Tuning an antibody Fv against a Bordetella DUF1508 domain-containing protein

The target, a Bordetella DUF1508 domain-containing protein or one domain of it: MGEAETDWRQADDYYWAGAPGWTICRVWVGGAYRYELWHTRDGVGRMVGSRASFQGAVALFEQQAKG

The starting Fv: VH: QVQLPESGPRLVKPSETLSLTCSVSGESVNNPDLNWTWIRQHPGKGLEWIGNIQYDGSSYYSPSLKTRLTISIDTSKNQFYLRLNSATAADTAVYYCARGVIKELDGGRIISIMDVWGQGTTVTVSS VL: DIVMTQSPLSLPVTPGEPASISCRSSQSRIVLRPFLRPDWYLQKPGQSPQLLIYLSSNRASGVPDRFSGSGSGTYFTLKISRVEAEDVGVYYCMQNRFPPPTFGQGTKVEIK

Co-folded model of the target and the binder:
């Protein structure tokens, strides 16, 4: 599923774990899937953004991680 | 205001096709931020989601009905339709159409909700 | 399919008193549980369903603040702080995050 270079491991049909604290969940919105990027820090999860593709969510992560 | 009256035959014989129309007024079905949904409610029972369709004809059908179900849309008539082949008594229900709205919340989460429903039409499948 | 299980199925209430309805999802994958957040609908006698709460806790437009939703994981609650006569009907929770969308079996609220 995910890119070999991205460290994203698919843990479930709808769920990927990446760098520590980072996850992507595939959710259904009215007939289409969207990919939610989440960041959990100190036990508190926050949705960073939603994209139409898995690769879009990974790209959003890369924007956040490089700072 | 937006209204979604359902119409079609109230009695359908077993093995025949159940066909319903949802006539949308107060807004266009040709809207990419919306989806158009069929739901049914069996006598004395709860709600069952059947399927939906978007303006461009993209659709999703409940797996339990998928092999018998067709949902279609006609943007020129501002209507969408339900066809359920090979009807049985188990298809007896009140059928609702509903508008699904794609909504962006604070914080950027995108969801779909069914915020406007038709009045419902009763279909009986019986000999 | 994710099964949504409501409790109780029948809830007689006295006007002015609180009411509470629960909804549990069958989502067996622990990692997916945080992403399932149900909507709540009310079907008043003789009427079509109407949206009350979306995404577990957000009130729909025009819904009085005596209605509130909460919960996480697989367990969710709708509360009415003070039941009014107009609140009678059947309440449904619904998940639509993992297809197909599914409704709970309904909770009938009636005046005692």
């Amino acid at each position: 599923m995910g890119e070999a270079e991205t460290d994203w491991r698919q843990a479930d049909d709808y769920y990927w774990a990446g760098a520590p604290g980072w996850t992507i969940c595939r959710v259904w919105v009215g007939g289409a899937y969207r990919y939610e990027l989440w960041h959990t820090r100190d036990g508190v999860g926050r949705m960073v953004g939603s994209r139409a593709s898995f690769q879009g969510a990974v790209a959003l992560f890369e924007q956040q991680a490089k700072g | 205001q937006v209204q979604l009256p359902e119409s079609g035959p109230r009695l359908v014989k077993p093995s025949e096709t159940l066909s319903l129309t949802c006539s949308v007024s107060g807004e266009s079905v040709n809207n990419p931020d919306l989806n158009w949904t069929w739901i049914r409610q069996h006598p004395g029972k709860g709600l069952e989601w059947i399927g939906n369709i978007q303006y461009d004809g993209s659709s999703y059908y409940s797996p339990s009905l998928k092999t018998r179900l067709t949902i279609s849309i006609d943007t020129s008539k501002n209507q969408f339709y339900l066809r359920l082949n090979s009807a049985t008594a188990a298809d007896t229900a009140v059928y609702y159409c509903a508008r699904g709205v794609i909504k962006e919340l604070d914080g950027g989460r995108i969801i779909s909700i069914m915020d406007v429903w038709g009045q419902g039409t009763t279909v009986t499948v019986s000999s | 399919d994710i099964v949504m299980t409501q409790s109780p199925l029948s809830l007689p209430v006295t006007p002015g008193e609180p009411a509470s309805i629960s909804c549990r999802s069958s989502q067996s994958r622990i990692v997916l549980r945080p992403f399932l957040r149900p909507d709540w609908y009310l079907q008043k006698p003789g009427q079509s369903p109407q949206l009350l709460i979306y995404l577990s806790s957000n009130r729909a437009s025009g819904v009085p603040d005596r209605f509130s939703g909460s919960g996480s994981g697989t367990y969710f609650t709708l509360k009415i702080s003070r039941v009014e006569a107009e609140d009678v009907g059947v309440y449904y929770c619904m998940q639509n995050r993992f297809p197909p969308p599914t409704f709970g079996q309904g909770t009938k609220v009636e005046i005692k």

The site is mostly β-strand, with residues numbered sequentially along each chain. At the start, the light chain covers target Tyr14, Tyr15, Cys25 and Trp38 and forms salt bridges with Asp12 and Glu36. The heavy chain meets target Val29, Gly30, Arg34, Trp38 and Met47, and both chains touch Trp28.

All structures and outcomes here are predictions, with no affinity measurement behind them. Each candidate is compared with the parent, the best design up to that point.

Candidate 1, heavy-chain p.Gly108Thr + light-chain p.Phe35Leu, ranks lower. In the parent, Gly108 grazes target Met47 and Ser50, while Phe35 rests against target Tyr15, Cys25 and Trp38. The candidate has no reliable pose. Losing either glycine's flexibility or the aromatic ring could be responsible.

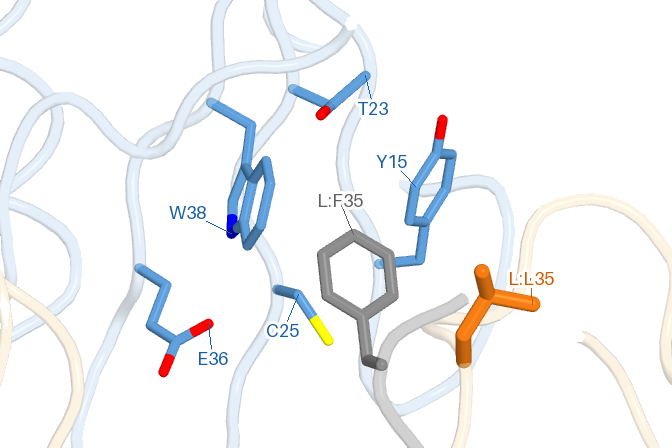
Light-chain p.Phe35Leu is overlaid on the parent's pose near target Tyr15, Cys25 and Trp38, with the old side chain gray, the new one orange and the target blue. The close-ups each come from a single predicted structure, whose polar contacts are dashed; the text follows the consensus of the predictions, so the two can differ.

Candidate 2, heavy-chain p.Gly107Leu + light-chain p.Leu32Met, is expected to help. Gly107 only brushes target Met47, whereas Leu107 packs against Met47 and Val48 and hydrogen-bonds to Ser50, backbone to backbone. Heavy-chain Gly108 gains a backbone hydrogen bond to target Arg34 and Ile110 reaches target Val29, although Arg109 leaves target Trp38. Met32 gives up leucine's contacts with target Asp12, Tyr14 and Tyr15. Better hydrophobic cover from CDR-H3 is the likelier benefit, but neither replacement is isolated. Both carry forward.

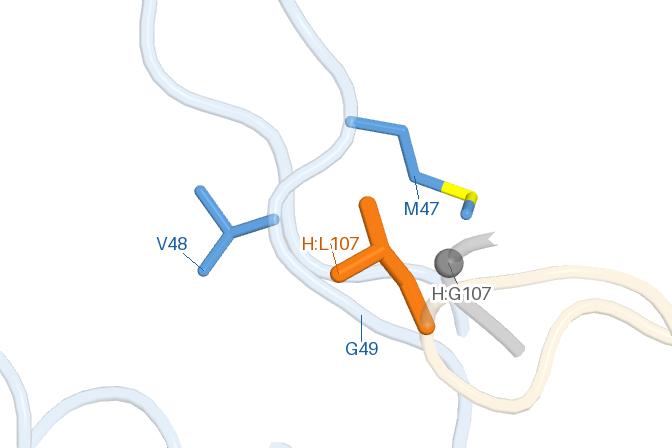
Heavy-chain p.Gly107Leu is shown by target Met47, Val48 and Gly49, with the old binder overlaid on the new pose.

Candidate 3, heavy-chain p.Ile110Tyr + p.Ile111Arg, ranks far lower. Ile110 lies against target Val29 and Arg34, and Ile111 hardly reaches Val29. The candidate cannot be placed with confidence. A bulky ring may crowd this spot, or the added positive charge may sit poorly near Arg34.

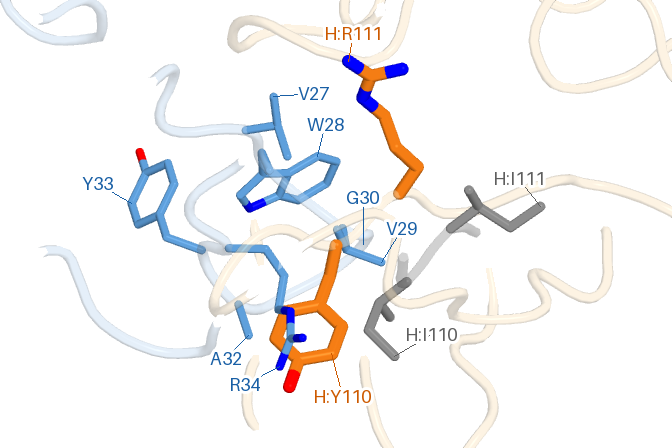
Heavy-chain p.Ile110Tyr + p.Ile111Arg is overlaid on the parent's pose near target Val29 and Arg34.

Candidate 4, heavy-chain p.Leu107Pro + light-chain p.Phe98Val, is computed to be strongly unfavorable. No dependable pose emerges. Proline restricts the backbone and lacks an amide hydrogen, which could disrupt Leu107's pairing with target Ser50 as well as its packing on Met47 and Val48. Valine, meanwhile, removes the ring that covers target Tyr14 and Cys25.

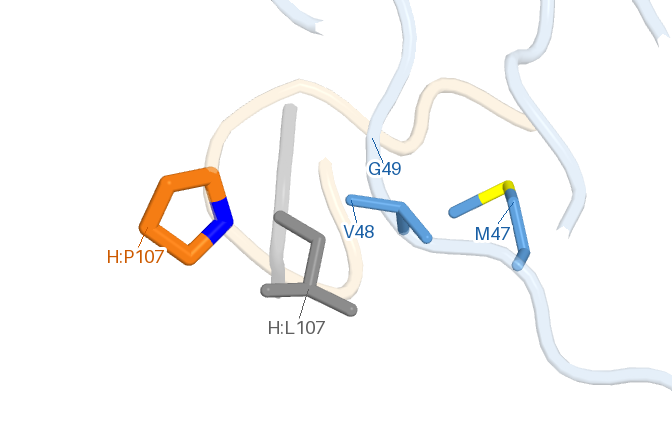
Heavy-chain p.Leu107Pro is overlaid on the parent's pose beside target Met47, Val48 and Gly49.

Candidate 5, heavy-chain p.Ile110Leu + p.Ser112Asp, ranks higher. Leu110 keeps isoleucine's contacts with target Val29 and Arg34, and Asp112 extends serine's contact with Val29 to Gly30. A similarly sized aliphatic residue at 110 and slightly longer reach at 112 may improve the fit, though no salt bridge appears for the new charge. This becomes the parent.

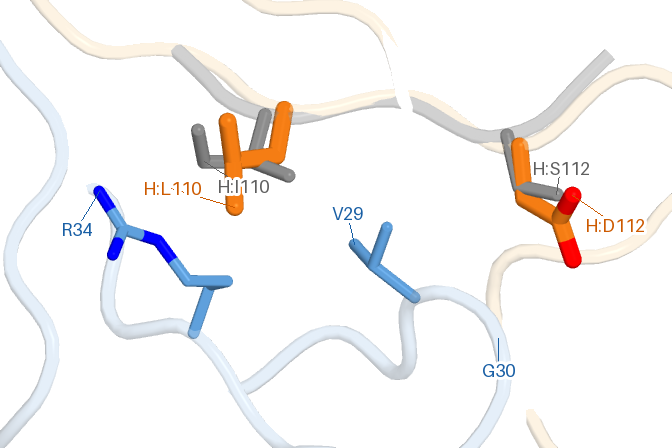
Heavy-chain p.Ile110Leu + p.Ser112Asp is shown with target Val29, Gly30 and Arg34.

Candidate 6, heavy-chain p.Tyr60Phe + p.Gly108Pro, is expected to hurt badly. The parent's Tyr60 leans on target Trp28, and its Gly108 backbone bonds to target Arg34. The candidate's placement is uncertain. Phenylalanine keeps the ring, so suspicion falls more on proline stiffening CDR-H3, although the lost hydroxyl could also matter.

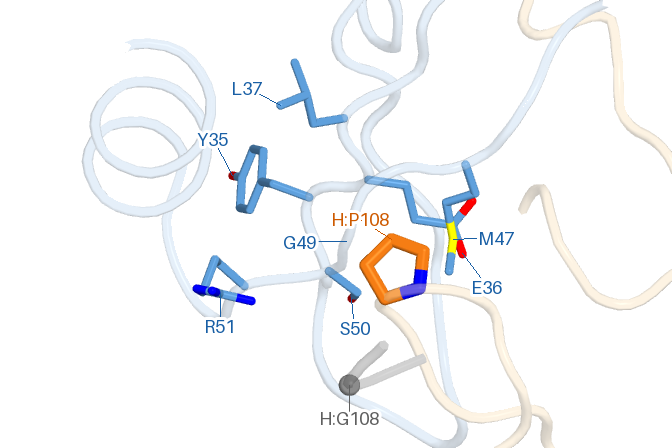
Heavy-chain p.Gly108Pro is overlaid on the parent's pose near target Met47, Ser50 and Arg51.

Candidate 7, light-chain p.Pro34Gln + p.Asn58Val, is computed to be favorable. Gln34 retains proline's packing on target Trp38, and it adds a hydrogen bond to Thr23, plausibly through its longer, polar side chain. Position 58, in CDR-L2, makes no lasting target contact as either residue, so contacts cannot explain any contribution from it. Both replacements are kept.

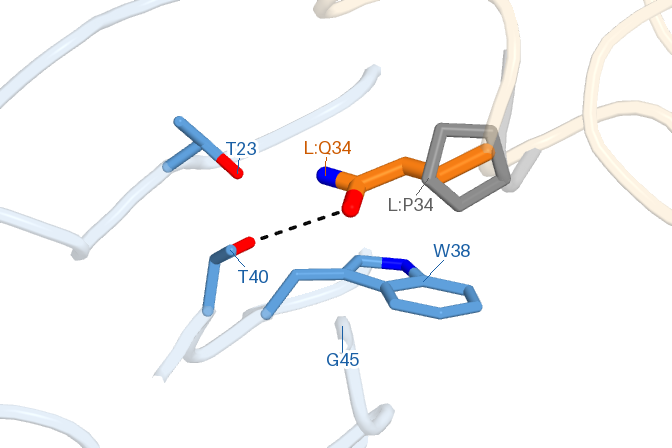
Light-chain p.Pro34Gln is shown with target Thr23, Trp38 and Thr40.

Candidate 8, heavy-chain p.Arg109Thr + light-chain p.Gln34Pro, ranks much lower. Thr109 still touches target Met47, and the restored proline keeps target Trp38 but forfeits the Thr23 bond. Elsewhere, heavy-chain Trp49 loses target Trp28, Asn52 loses its bond to the target Gly30 backbone, and Leu107 leaves target Met47. Only heavy-chain Ile102 gains, touching target Gly30. Such scattered losses suggest that the Fv shifts.

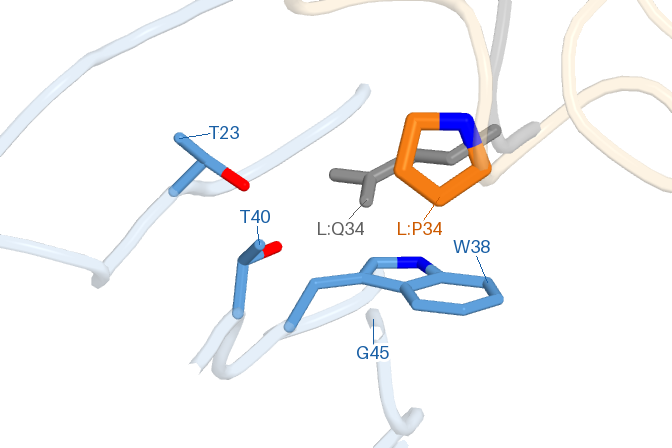
Light-chain p.Gln34Pro is shown with target Thr23, Trp38 and Thr40.

Candidate 9, heavy-chain p.Gly108Glu + p.Arg109Asn, is computed to be highly unfavorable. Glu108 forms a salt bridge with target Arg51 and keeps the backbone bond to Ser50 that glycine makes in this parent, but drops the one to Arg34. Asn109, like arginine, touches target Met47. Neighboring Leu107, however, loses both target Met47 and its Ser50 pairing. The new charge pair apparently cannot make up for an unseated loop.

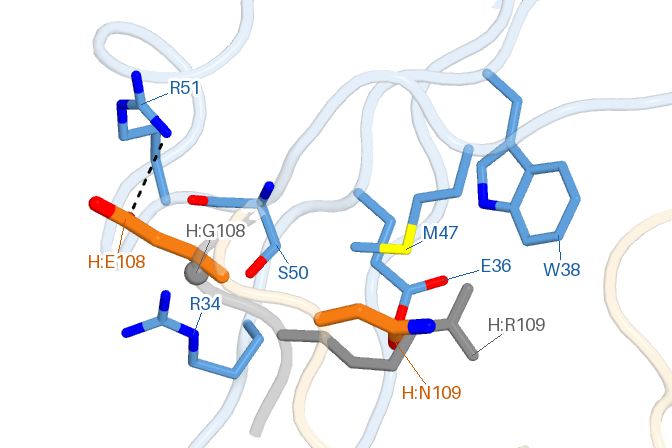
Heavy-chain p.Gly108Glu + p.Arg109Asn is shown with target Arg34, Met47, Ser50 and Arg51.

Candidate 10, heavy-chain p.Asn35Ala + light-chain p.Pro99Ala, is expected to hurt considerably. Ala35 sits closer against target Gly30 than asparagine does, and heavy-chain Asp112 gains a bond to that glycine's backbone. Ala99 keeps target Trp28 but loses proline's contact with Tyr14. Losing proline's packing or rigidity in CDR-L3 may outweigh those gains.

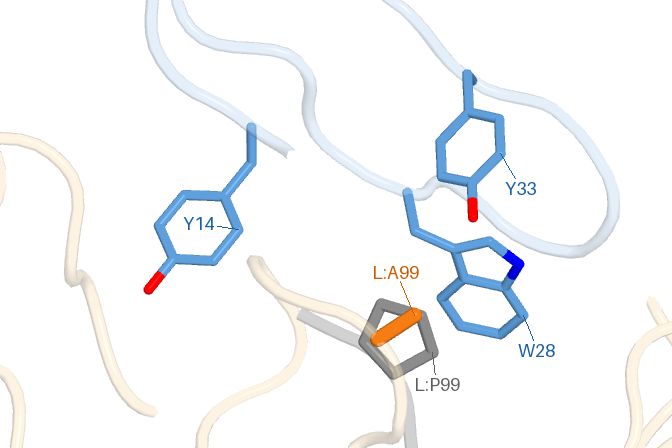
Light-chain p.Pro99Ala is shown with target Tyr14, Trp28 and Tyr33.

Candidate 11, heavy-chain p.Ile111Asn + light-chain p.Pro101Leu, ranks far below the parent. It yields no trustworthy pose. Ile111 only skims target Val29, so any role it has is probably in supporting its own loop. Pro101 presses on target Trp28, where leucine could alter both the packing and the shape of CDR-L3.

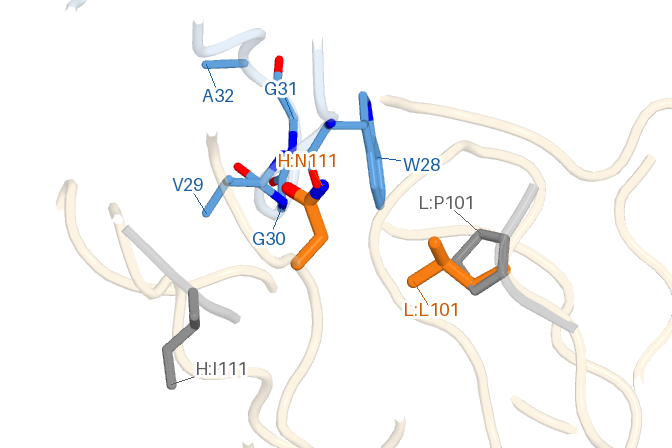
Heavy-chain p.Ile111Asn + light-chain p.Pro101Leu is overlaid on the parent's pose near target Trp28 and Val29.

Candidate 12, heavy-chain p.Ile111Trp + light-chain p.Asn96Ala, is expected to hurt severely. Again the pose is unresolved. Ile111 and Asn96 only graze target Val29 and Trp28, respectively, so direct contacts explain little. Charged, polar and aromatic replacements at 111 all accompany large drops, suggesting a structural need for isoleucine, though each comes with a second change.

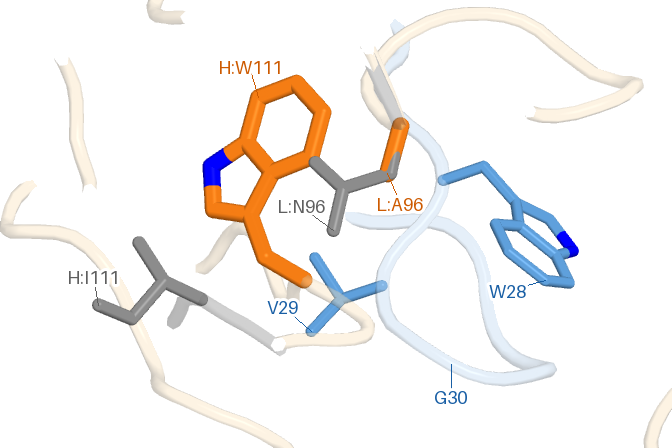
Heavy-chain p.Ile111Trp + light-chain p.Asn96Ala is overlaid on the parent's pose near target Trp28, Val29 and Gly30.

Candidate 13, heavy-chain p.Gln54Leu + light-chain p.Phe35Tyr, ranks higher. Position 54 stays at the fringe of target Gly30 and Gly31. Tyr35 preserves the ring's packing on target Cys25 and Trp38 and adds a hydrogen bond to Thr23. Offering a hydroxyl without sacrificing the ring is the more visible explanation, and the pair enters the parent.

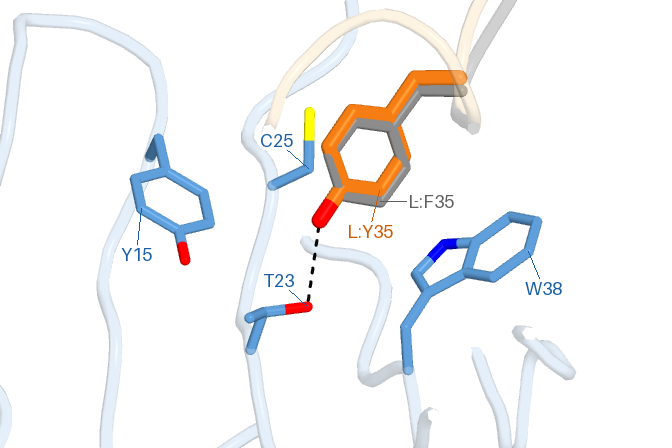
Light-chain p.Phe35Tyr is shown with target Tyr15, Thr23, Cys25 and Trp38.

Candidate 14, heavy-chain p.Asn35Thr + light-chain p.Pro99Ala, is computed to be unfavorable. Threonine matches asparagine's contact with target Gly30. Pro99 now touches target Tyr14, Trp28 and Tyr33, and alanine retains only Trp28, again suggesting that proline fills this aromatic patch better.

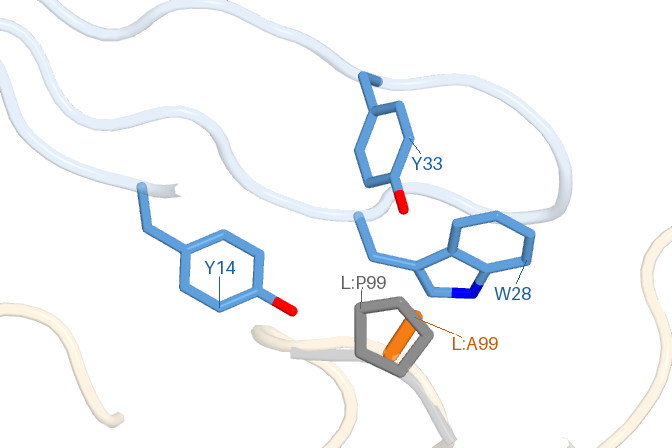
Light-chain p.Pro99Ala is shown beside target Tyr14, Trp28 and Tyr33.

Candidate 15, light-chain p.Gln34Pro + p.Pro99Gly, ranks lower. Position 34 packs on target Trp38 either way, but Gly99 loses target Tyr14 and Tyr33 and scarcely reaches Trp28. Light-chain Phe98 also leaves target Cys25, and heavy-chain Asn35 leaves target Gly30. A smaller, more flexible residue at 99 plausibly loosens CDR-L3.

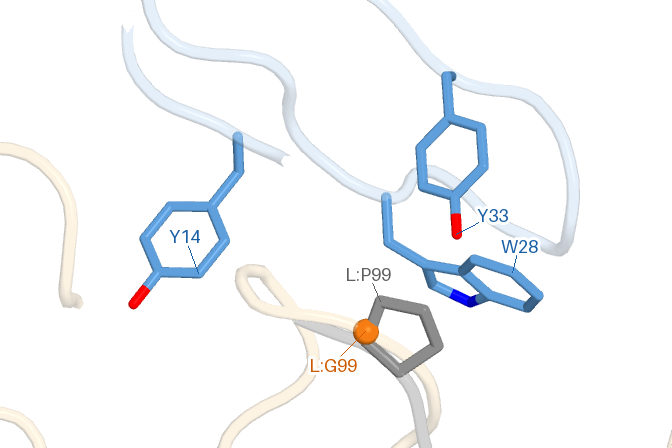
Light-chain p.Pro99Gly is shown with target Tyr14, Trp28 and Tyr33.

The best design overall is candidate 13: VH: QVQLPESGPRLVKPSETLSLTCSVSGESVNNPDLNWTWIRQHPGKGLEWIGNILYDGSSYYSPSLKTRLTISIDTSKNQFYLRLNSATAADTAVYYCARGVIKELDLGRLIDIMDVWGQGTTVTVSS VL: DIVMTQSPLSLPVTPGEPASISCRSSQSRIVMRQYLRPDWYLQKPGQSPQLLIYLSSVRASGVPDRFSGSGSGTYFTLKISRVEAEDVGVYYCMQNRFPPPTFGQGTKVEIK

It carries heavy-chain p.Gln54Leu + p.Gly107Leu + p.Ile110Leu + p.Ser112Asp and light-chain p.Leu32Met + p.Pro34Gln + p.Phe35Tyr + p.Asn58Val. It ranks far higher than the start, with moderate confidence in its predicted interface. In this model, light-chain Met32 touches target Tyr14, and the bond to target Thr23 comes from Tyr35 rather than Gln34.

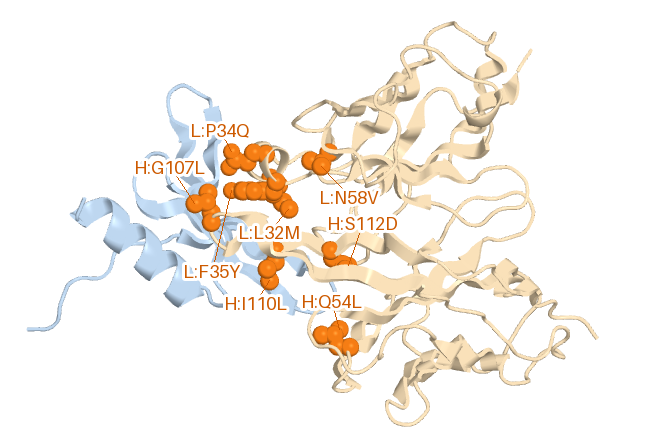
The final complex is shown with the target pale blue, the binder pale orange and side chains that differ from the start as orange spheres.

Although replacements come in pairs and individual credit remains inferred, the predictions favor a consistent pattern. In the heavy chain, they favor leucine at 107 over target Met47 and Val48, with backbone pairing to Ser50, followed by flexible Gly108 and Arg109. Aliphatic residues suit 110 and 111, and Asp112 fits beside target Val29 and Gly30. Trp49 and Tyr60 cover target Trp28, while Asn52 bonds to the target Gly30 backbone.

In the light chain, they favor Gln34 and an aromatic residue at 35 against target Trp38, with a polar group reaching Thr23. Phe98, Pro99 and Pro101 cover the patch formed by target Tyr14, Cys25, Trp28 and Tyr33. Arg29 and Arg97, never varied, pair with target Asp12 and Glu36.

The predictions argue against proline at heavy-chain 107 or 108, large aromatics at 110 or 111, and shorter side chains at 109. They also disfavor shrinking light-chain 35, 98 or 99, and gaining a salt bridge at the expense of the CDR-H3 backbone bonds.